# Shaping a minibinder against a CYTH domain protein

An aspartate on a helix stands out in this binding site, a negative charge beside a largely hydrophobic stretch of helix and sheet. It belongs to the target, a CYTH domain-containing protein from the Rhizobium/Agrobacterium group. All structures and binding outcomes here are predictions, with no experimental measurements behind them.

Target sequence: MAKEIERKFKVSGEAWRDEVLHSYLIEQAYLVAERERSVRVRIRTLLTDDGSAEPECFLTMKFGATAISTDEYEYRIPFEDARSLVAHAGDLTLTKVRHLVEFDGRTWEVDEFRGRHGGLVVAEIESDDAESINNFPAWVGTEVTYDSYFKNASLVLPK

Starting minibinder, 65 residues: MKIELELPSGNSADLLLILAKIMSGKGKNPKERAKEFVKRASKKFPDYDITLDENNVLRIKPKKQ

This is the structural model for those sequences.
Amino acid sequence: MAKEIERKFKVSGEAWRDEVLHSYLIEQAYLVAERERSVRVRIRTLLTDDGSAEPECFLTMKFGATAISTDEYEYRIPFEDARSLVAHAGDLTLTKVRHLVEFDGRTWEVDEFRGRHGGLVVAEIESDDAESINNFPAWVGTEVTYDSYFKNASLVLPK
Amino acid sequence: MKIELELPSGNSADLLLILAKIMSGKGKNPKERAKEFVKRASKKFPDYDITLDENNVLRIKPKKQ
């Protein structure tokens, strides 16, 4: 069982943009989007200068009672299946660009949301121990790990 | 419990929808939901081998031709 802890933060300013290593277009669609369980399809495409990257597609099922302790089952699926599943999600979709930014030997994931959540930027970092991250980039703001609003499953729900 | 998937190129969406619906269901423990999936999906998708073993591993694979 993985013991990784994911922490989420608001992002301030634009300085992180100069330090981006790679970016991915992420399109997500939810078949189940509930507080304690979700089933989603993710189509992830590495953004390259020539647009040649093939999409990678995943089916992810999450079950859990807490913001940071969730059982997760993730499986790669064929693109045609992912497209068919996305069609079943209706309006329960989100699109974001995920930027990988290296700081102090750790890789941060900075998510820029598109569409109806345009303007929202959230940084994420995984750690073996919640207390092991003591050196933060200047662009990392308020921690929102325990704010359910910032869960992807919550972001796809109508307000 | 663990799920192992081996899917052919692009013809498994209906099976995956049923898997998602049954495994995210209410009222039963995950092992009973997996047993229900094996029973129903094996009948509906005869081109797949669908099993749940003694270690609670649900396996979904296309039948070899």

The binder's first strand runs along target Y75, and a loop passes target I77 and P78. The backbone of binder residues 11 to 13 hydrogen-bonds to the aspartate, target D81, and the first helix continues across the site toward target R37. Substitutions are always in the binder, and each variant is built on the best design so far.

## 1. L7I/L16V

This variant is predicted to bind far less tightly than the starting design. L7, in the loop, rests on target I77 and P78, while L16, in the first helix, meets target I77, D81 and L85. With the replacements, no reliable bound structure emerges. Both remain hydrophobic but branch next to the backbone, and valine is shorter, so shape and reach may matter here.

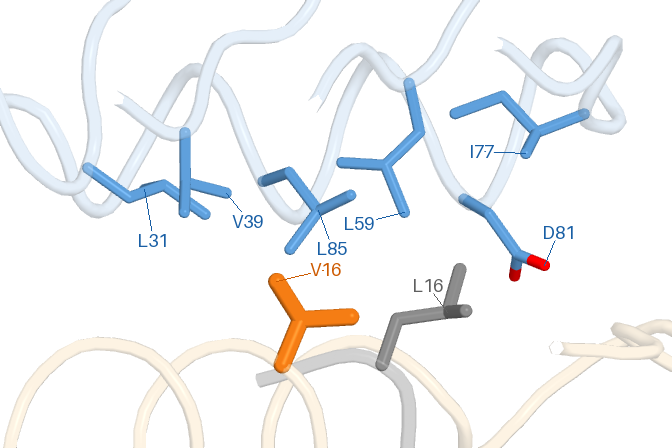
L16V near target I77, D81 and L85, with the old side chain in gray, the new one in orange and target residues in blue. Dashes in these pictures mark polar contacts in a single prediction; the text counts only contacts that most of the models share.

## 2. L16Y

For predicted binding, L16Y is detrimental. Leucine's fit against target I77, D81 and L85 gives way to an uncertain placement of the whole binder. Tyrosine is probably too bulky for this space. Together with the valine variant, this suggests a preference for a leucine-sized side chain.

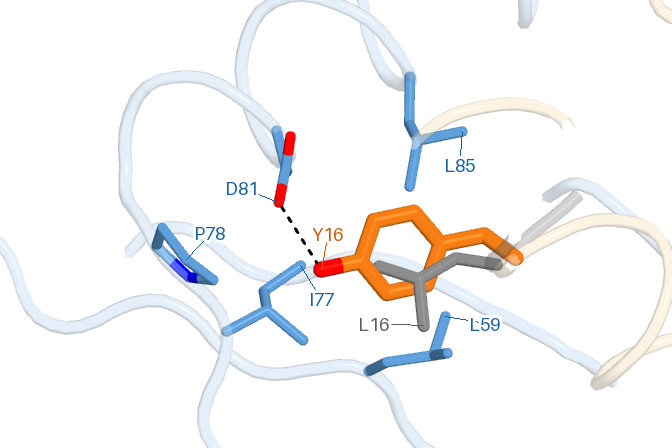
L16Y beside target L59, I77, D81 and L85.

## 3. S12N/P30M

Computed affinity is far higher with S12N/P30M. At the start of the first helix, N12 keeps serine's backbone hydrogen bond to target D81 and adds side-chain hydrogen bonding and packing, as suits an amide facing a carboxylate. In the second helix, P30 has no lasting target contact, whereas M30 reaches target F63 and Y73, aromatic rings that suit its flexible, nonpolar chain.

Binder M1 also gains a backbone hydrogen bond to target Y73, and L16 loses contact with target D81. Either substitution could drive the gain, and both are carried forward.

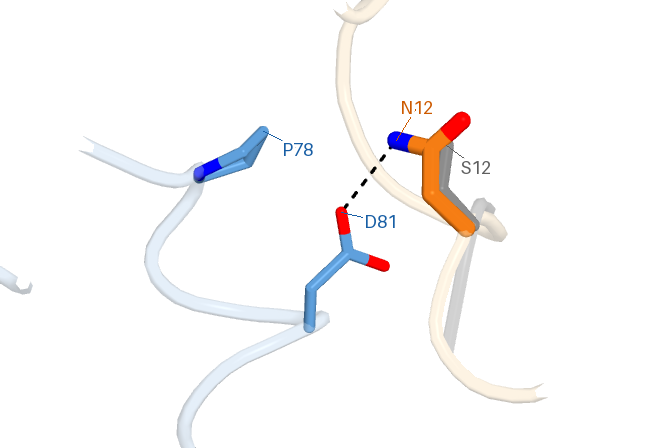
S12N next to target P78 and D81.

## 4. L7Q/L19S

Predicted binding drops sharply with L7Q/L19S. L7 covers target I77 and P78, and L19, in the first helix, lies against target M61. The variant has no dependable docked arrangement. Polar groups are poor partners for these nonpolar surfaces, which is a plausible cause, though the two effects cannot be separated.

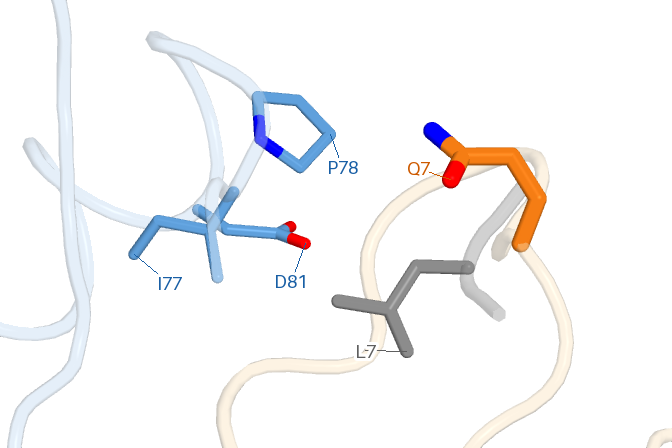
L7Q with target I77, P78 and D81.

## 5. N12H/S24D

The N12H/S24D variant is expected to bind much less tightly than the best design so far. N12 hydrogen-bonds to target D81, while S24, at the helix's far end, touches target V32 and makes a backbone hydrogen bond to target R37. Afterward the binder cannot be placed with confidence. Histidine may not reproduce the amide's geometry, and aspartate may be uncomfortable near target V32 and E34.

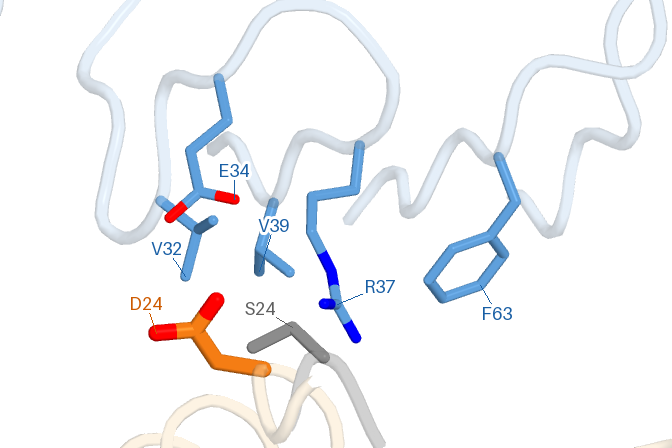
S24D among target V32, E34, R37 and F63.

## 6. I3V/G10K

In the model, I3V/G10K harms binding. On the first strand, V3 keeps isoleucine's packing against target Y73 and Y75 and its backbone hydrogen bond to the latter. In the loop, K10 only grazes target P78, E80 and D81, as glycine does. These unchanged contacts do not explain the decline.

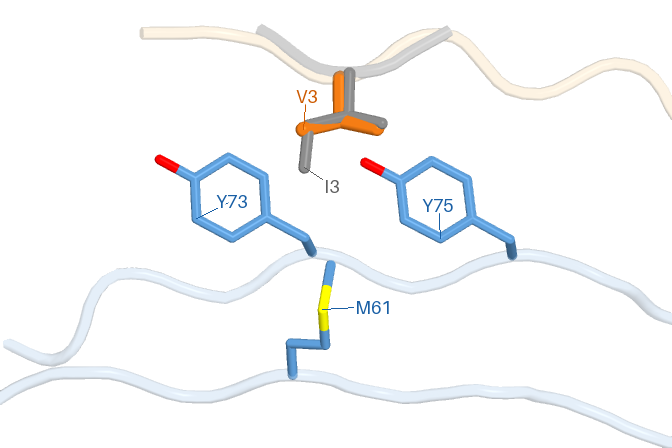
I3V beside target M61, Y73 and Y75.

## 7. G25E

Predicted affinity is higher with G25E. Position 25 lies in the loop after the first helix, and neither glycine nor glutamate makes a persistent target contact, so the contacts offer no explanation. An effect on loop shape or overall charge is possible. E25 joins the best design so far.

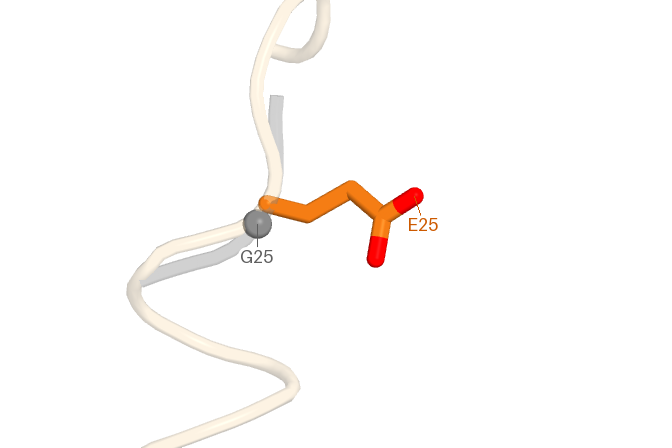
G25E, with no target residue close enough to be drawn.

## 8. I3V/L17V

Modelled binding goes down with I3V/L17V. V3 again preserves isoleucine's contacts. In the first helix, however, L17 spans target L31, L85 and H88, and V17 reaches only H88. Binder L7 also loses target I77, while L16 regains target D81. Valine looks too short at 17, but I3V may share the responsibility.

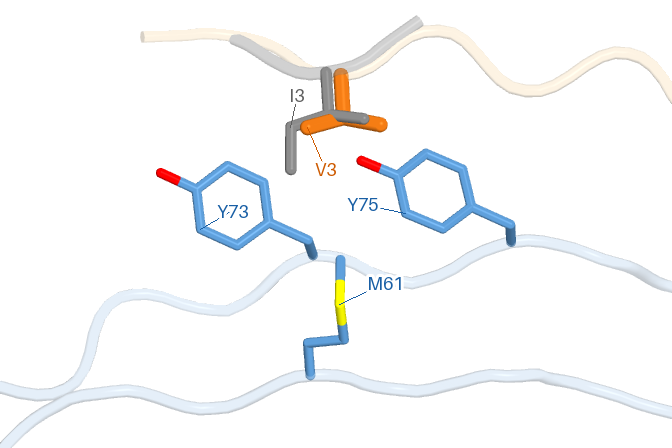
I3V with target M61, Y73 and Y75.

## 9. L5D/R33E

This variant is predicted to bind far more weakly than the best design so far. L5, on the first strand, leans on target Y75, and R33, in the second helix, sits near the similarly charged target R37. No trustworthy complex results. Glutamate at 33 should in principle relieve repulsion, so suspicion falls on the aspartate, which puts a charge against an aromatic ring and is a poor strand former.

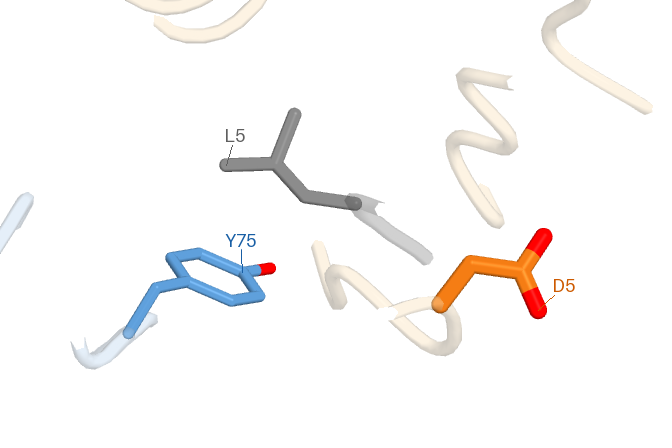
L5D near target Y75, overlaid on the earlier design's pose.

## 10. I3V/N11R

For computed binding, I3V/N11R is strongly detrimental. In the loop, R11 retains asparagine's backbone hydrogen bond to target D81 but forms no salt bridge. V3 keeps its contacts with target Y75 and this time loses target Y73, while L16 regains target D81. These shifts hardly account for so large a drop. Every variant containing I3V fares worse, although it is never tested alone.

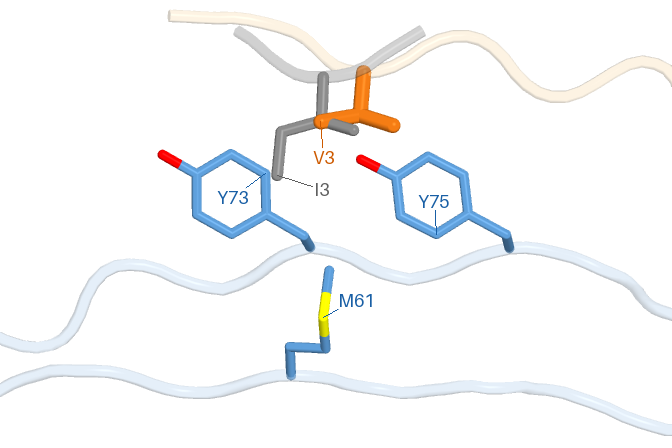
I3V alongside target M61, Y73 and Y75.

## 11. P8K/G10S

Expected affinity is higher with P8K/G10S. Both positions lie in the loop before the first helix. K8 brushes target P78 as proline does, and S10 skims only target D81, where glycine also approaches target P78 and E80. Binder L7 loses target P78. No new contact explains the gain, though lysine might suit the nearby acidic residues. Both substitutions are carried forward.

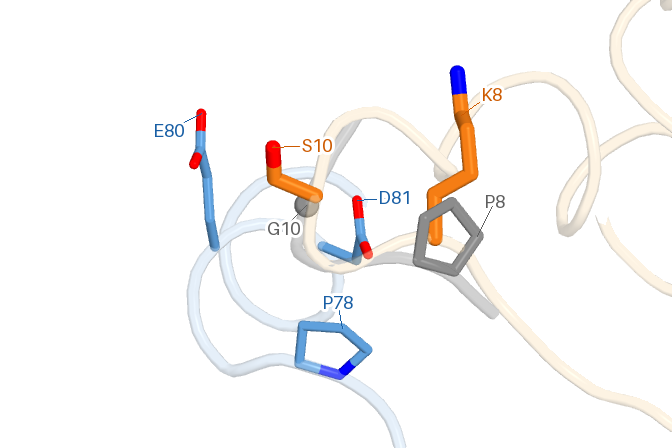
P8K and G10S near target P78, E80 and D81.

## 12. I3Y/R33I

Predicted binding falls steeply with I3Y/R33I. I3 nestles against target Y73 and Y75, with its backbone bonded to Y75, and R33 lies close to target R37. The variant's binding mode is unresolved. Another ring may crowd the target's tyrosines. However, both variants that replace R33 do badly, so the arginine may have a role that its unfavorable charge pairing conceals.

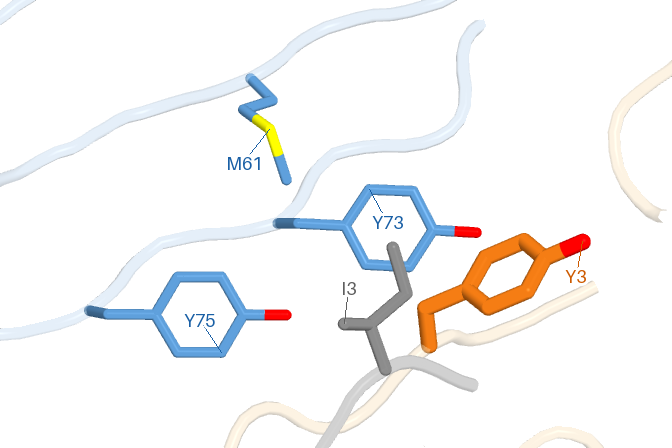
I3Y with target M61, Y73 and Y75, superimposed on the earlier design's pose.

## 13. K26V

On its own, K26V is expected to bind much less tightly than the best design so far. K26, in the loop after the first helix, forms a salt bridge with target E34 and lies along target R37 despite their like charges. With valine, the model finds no convincing placement. Valine lacks both the charge and the length, and either loss could matter.

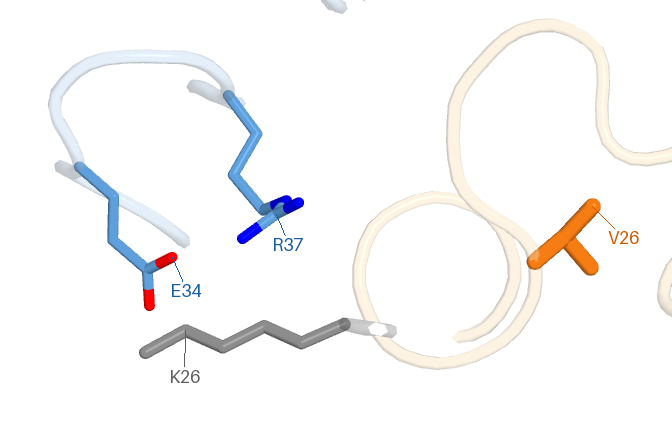
K26V near target E34 and R37, laid onto the earlier design's pose.

## 14. K8R/S10N

For predicted binding, K8R/S10N is about neutral. R8 grazes target P78 and N10 grazes target D81, just as their predecessors do. These peripheral loop positions seem to tolerate swaps that preserve charge and polarity. K8 and S10 stay.

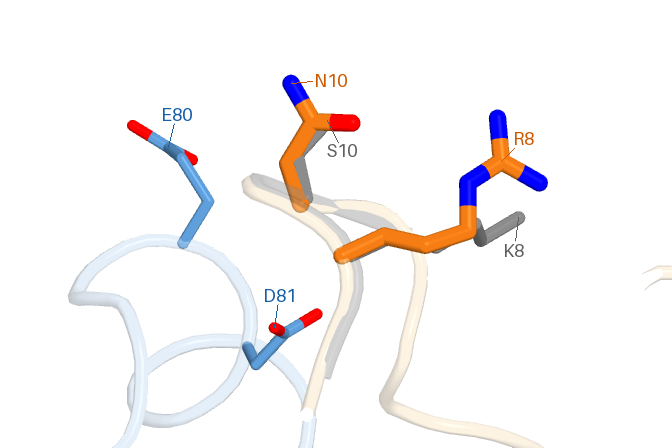
K8R and S10N beside target E80 and D81.

## 15. L17Y

Computed affinity is similar with L17Y. Tyrosine keeps leucine's contacts with target L31 and H88 but gives up target L85, which binder A13 now touches. Binder K21 gains a hydrogen bond to the backbone of target L31, S24 settles against target R37, and K26 is no longer close to that arginine's charge. Position 17 apparently has room for a ring, with gains and losses balancing. L17 stays.

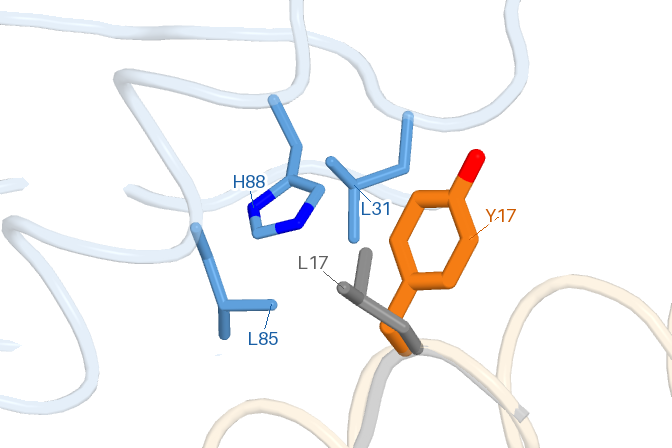
L17Y among target L31, L85 and H88.

## 16. L7F/K26E

Modelled binding goes down with L7F/K26E. L7 now touches only target I77, whereas F7 also reaches target Y75 and P78. E26 still lies along target R37 and forms a salt bridge with it, but the bridge to target E34 is gone. Added contacts evidently need not help. As with K26V, losing the E34 pairing may be costly, although phenylalanine could also be responsible.

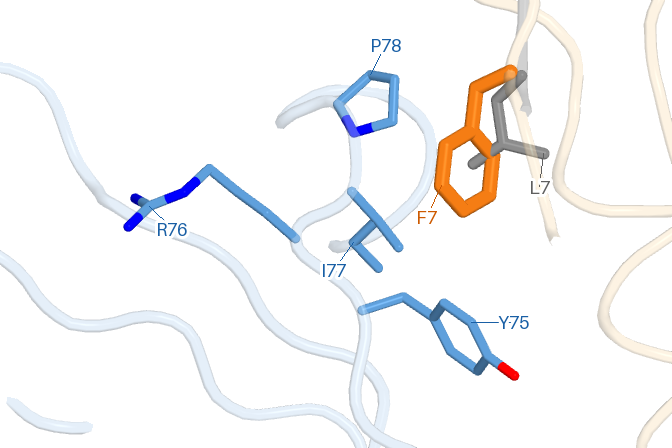
L7F with target Y75, R76, I77 and P78.

## 17. S10G

Taken alone, S10G is predicted to bind about as tightly as the best design so far. Serine makes only glancing contact with target D81, and glycine does the same with target E80 and D81. Since undoing G10S changes little, the gain in variant 11 probably comes mainly from P8K. S10 is retained.

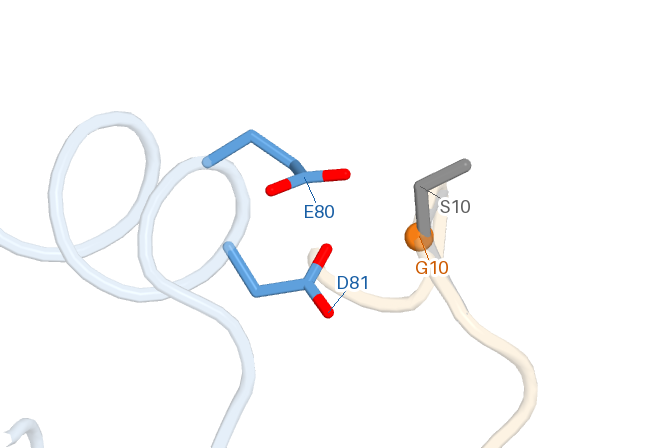
S10G next to target E80 and D81.

## 18. A13V/M23A

For predicted binding, A13V/M23A is highly detrimental. Early in the first helix, V13 presses against target D81 and S84, and alanine's backbone hydrogen bond to D81 disappears. Later in the helix, A23 still touches target F63, though with much less side chain than methionine offers. Valine may push the helix away from the aspartate, but the smaller residue at 23 could also contribute.

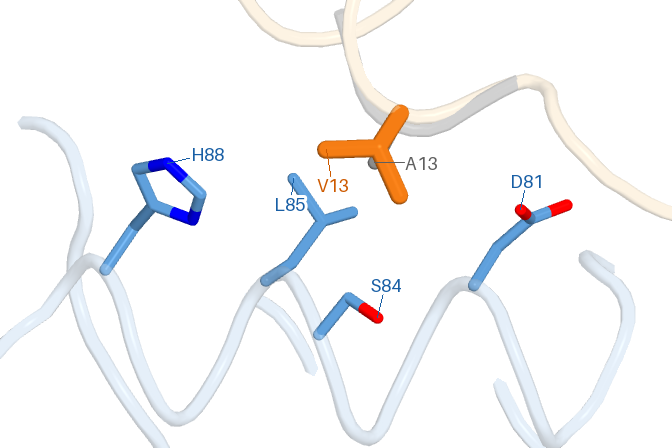
A13V among target D81, S84, L85 and H88.

## What this target wants from a binder

The best design overall is variant 11, which carries P8K/G10S/S12N/G25E/P30M and is predicted to bind far better than the starting design.

Final sequence: MKIELELKSSNNADLLLILAKIMSEKGKNMKERAKEFVKRASKKFPDYDITLDENNVLRIKPKKQ

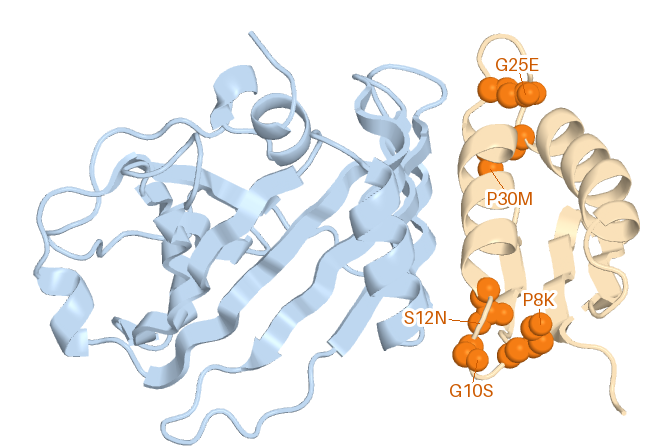
The final complex, with the target in pale blue, the binder in pale orange and side chains that differ from the start as orange spheres.

The predictions favor a binder that presents the backbone of residues 11 to 13 to target D81, with asparagine at 11, a hydrogen-bonding asparagine at 12 and a small alanine at 13. Around this anchor they favor well-fitted nonpolar side chains: I3 and L5 on target Y75, L7 on target I77, L16 on target L85, L19 on target M61, and methionines at 23 and 30 on target F63. Position 17 accepts leucine or tyrosine between target L31 and H88.

At the edges, the models prefer a long, positive side chain at 26 to pair with target E34, lysine or arginine at 8, and glutamate over glycine at 25. Position 10 tolerates glycine, serine or asparagine.

The predictions argue against polar or charged groups on the hydrophobic contacts, valine in place of the interface leucines or I3, tyrosine at 3 or 16, and extra bulk at 13. They also give no support to replacing S24 or R33. Most of these preferences rest on paired substitutions, so the clearest evidence is for keeping L16 and K26 and for adding E25.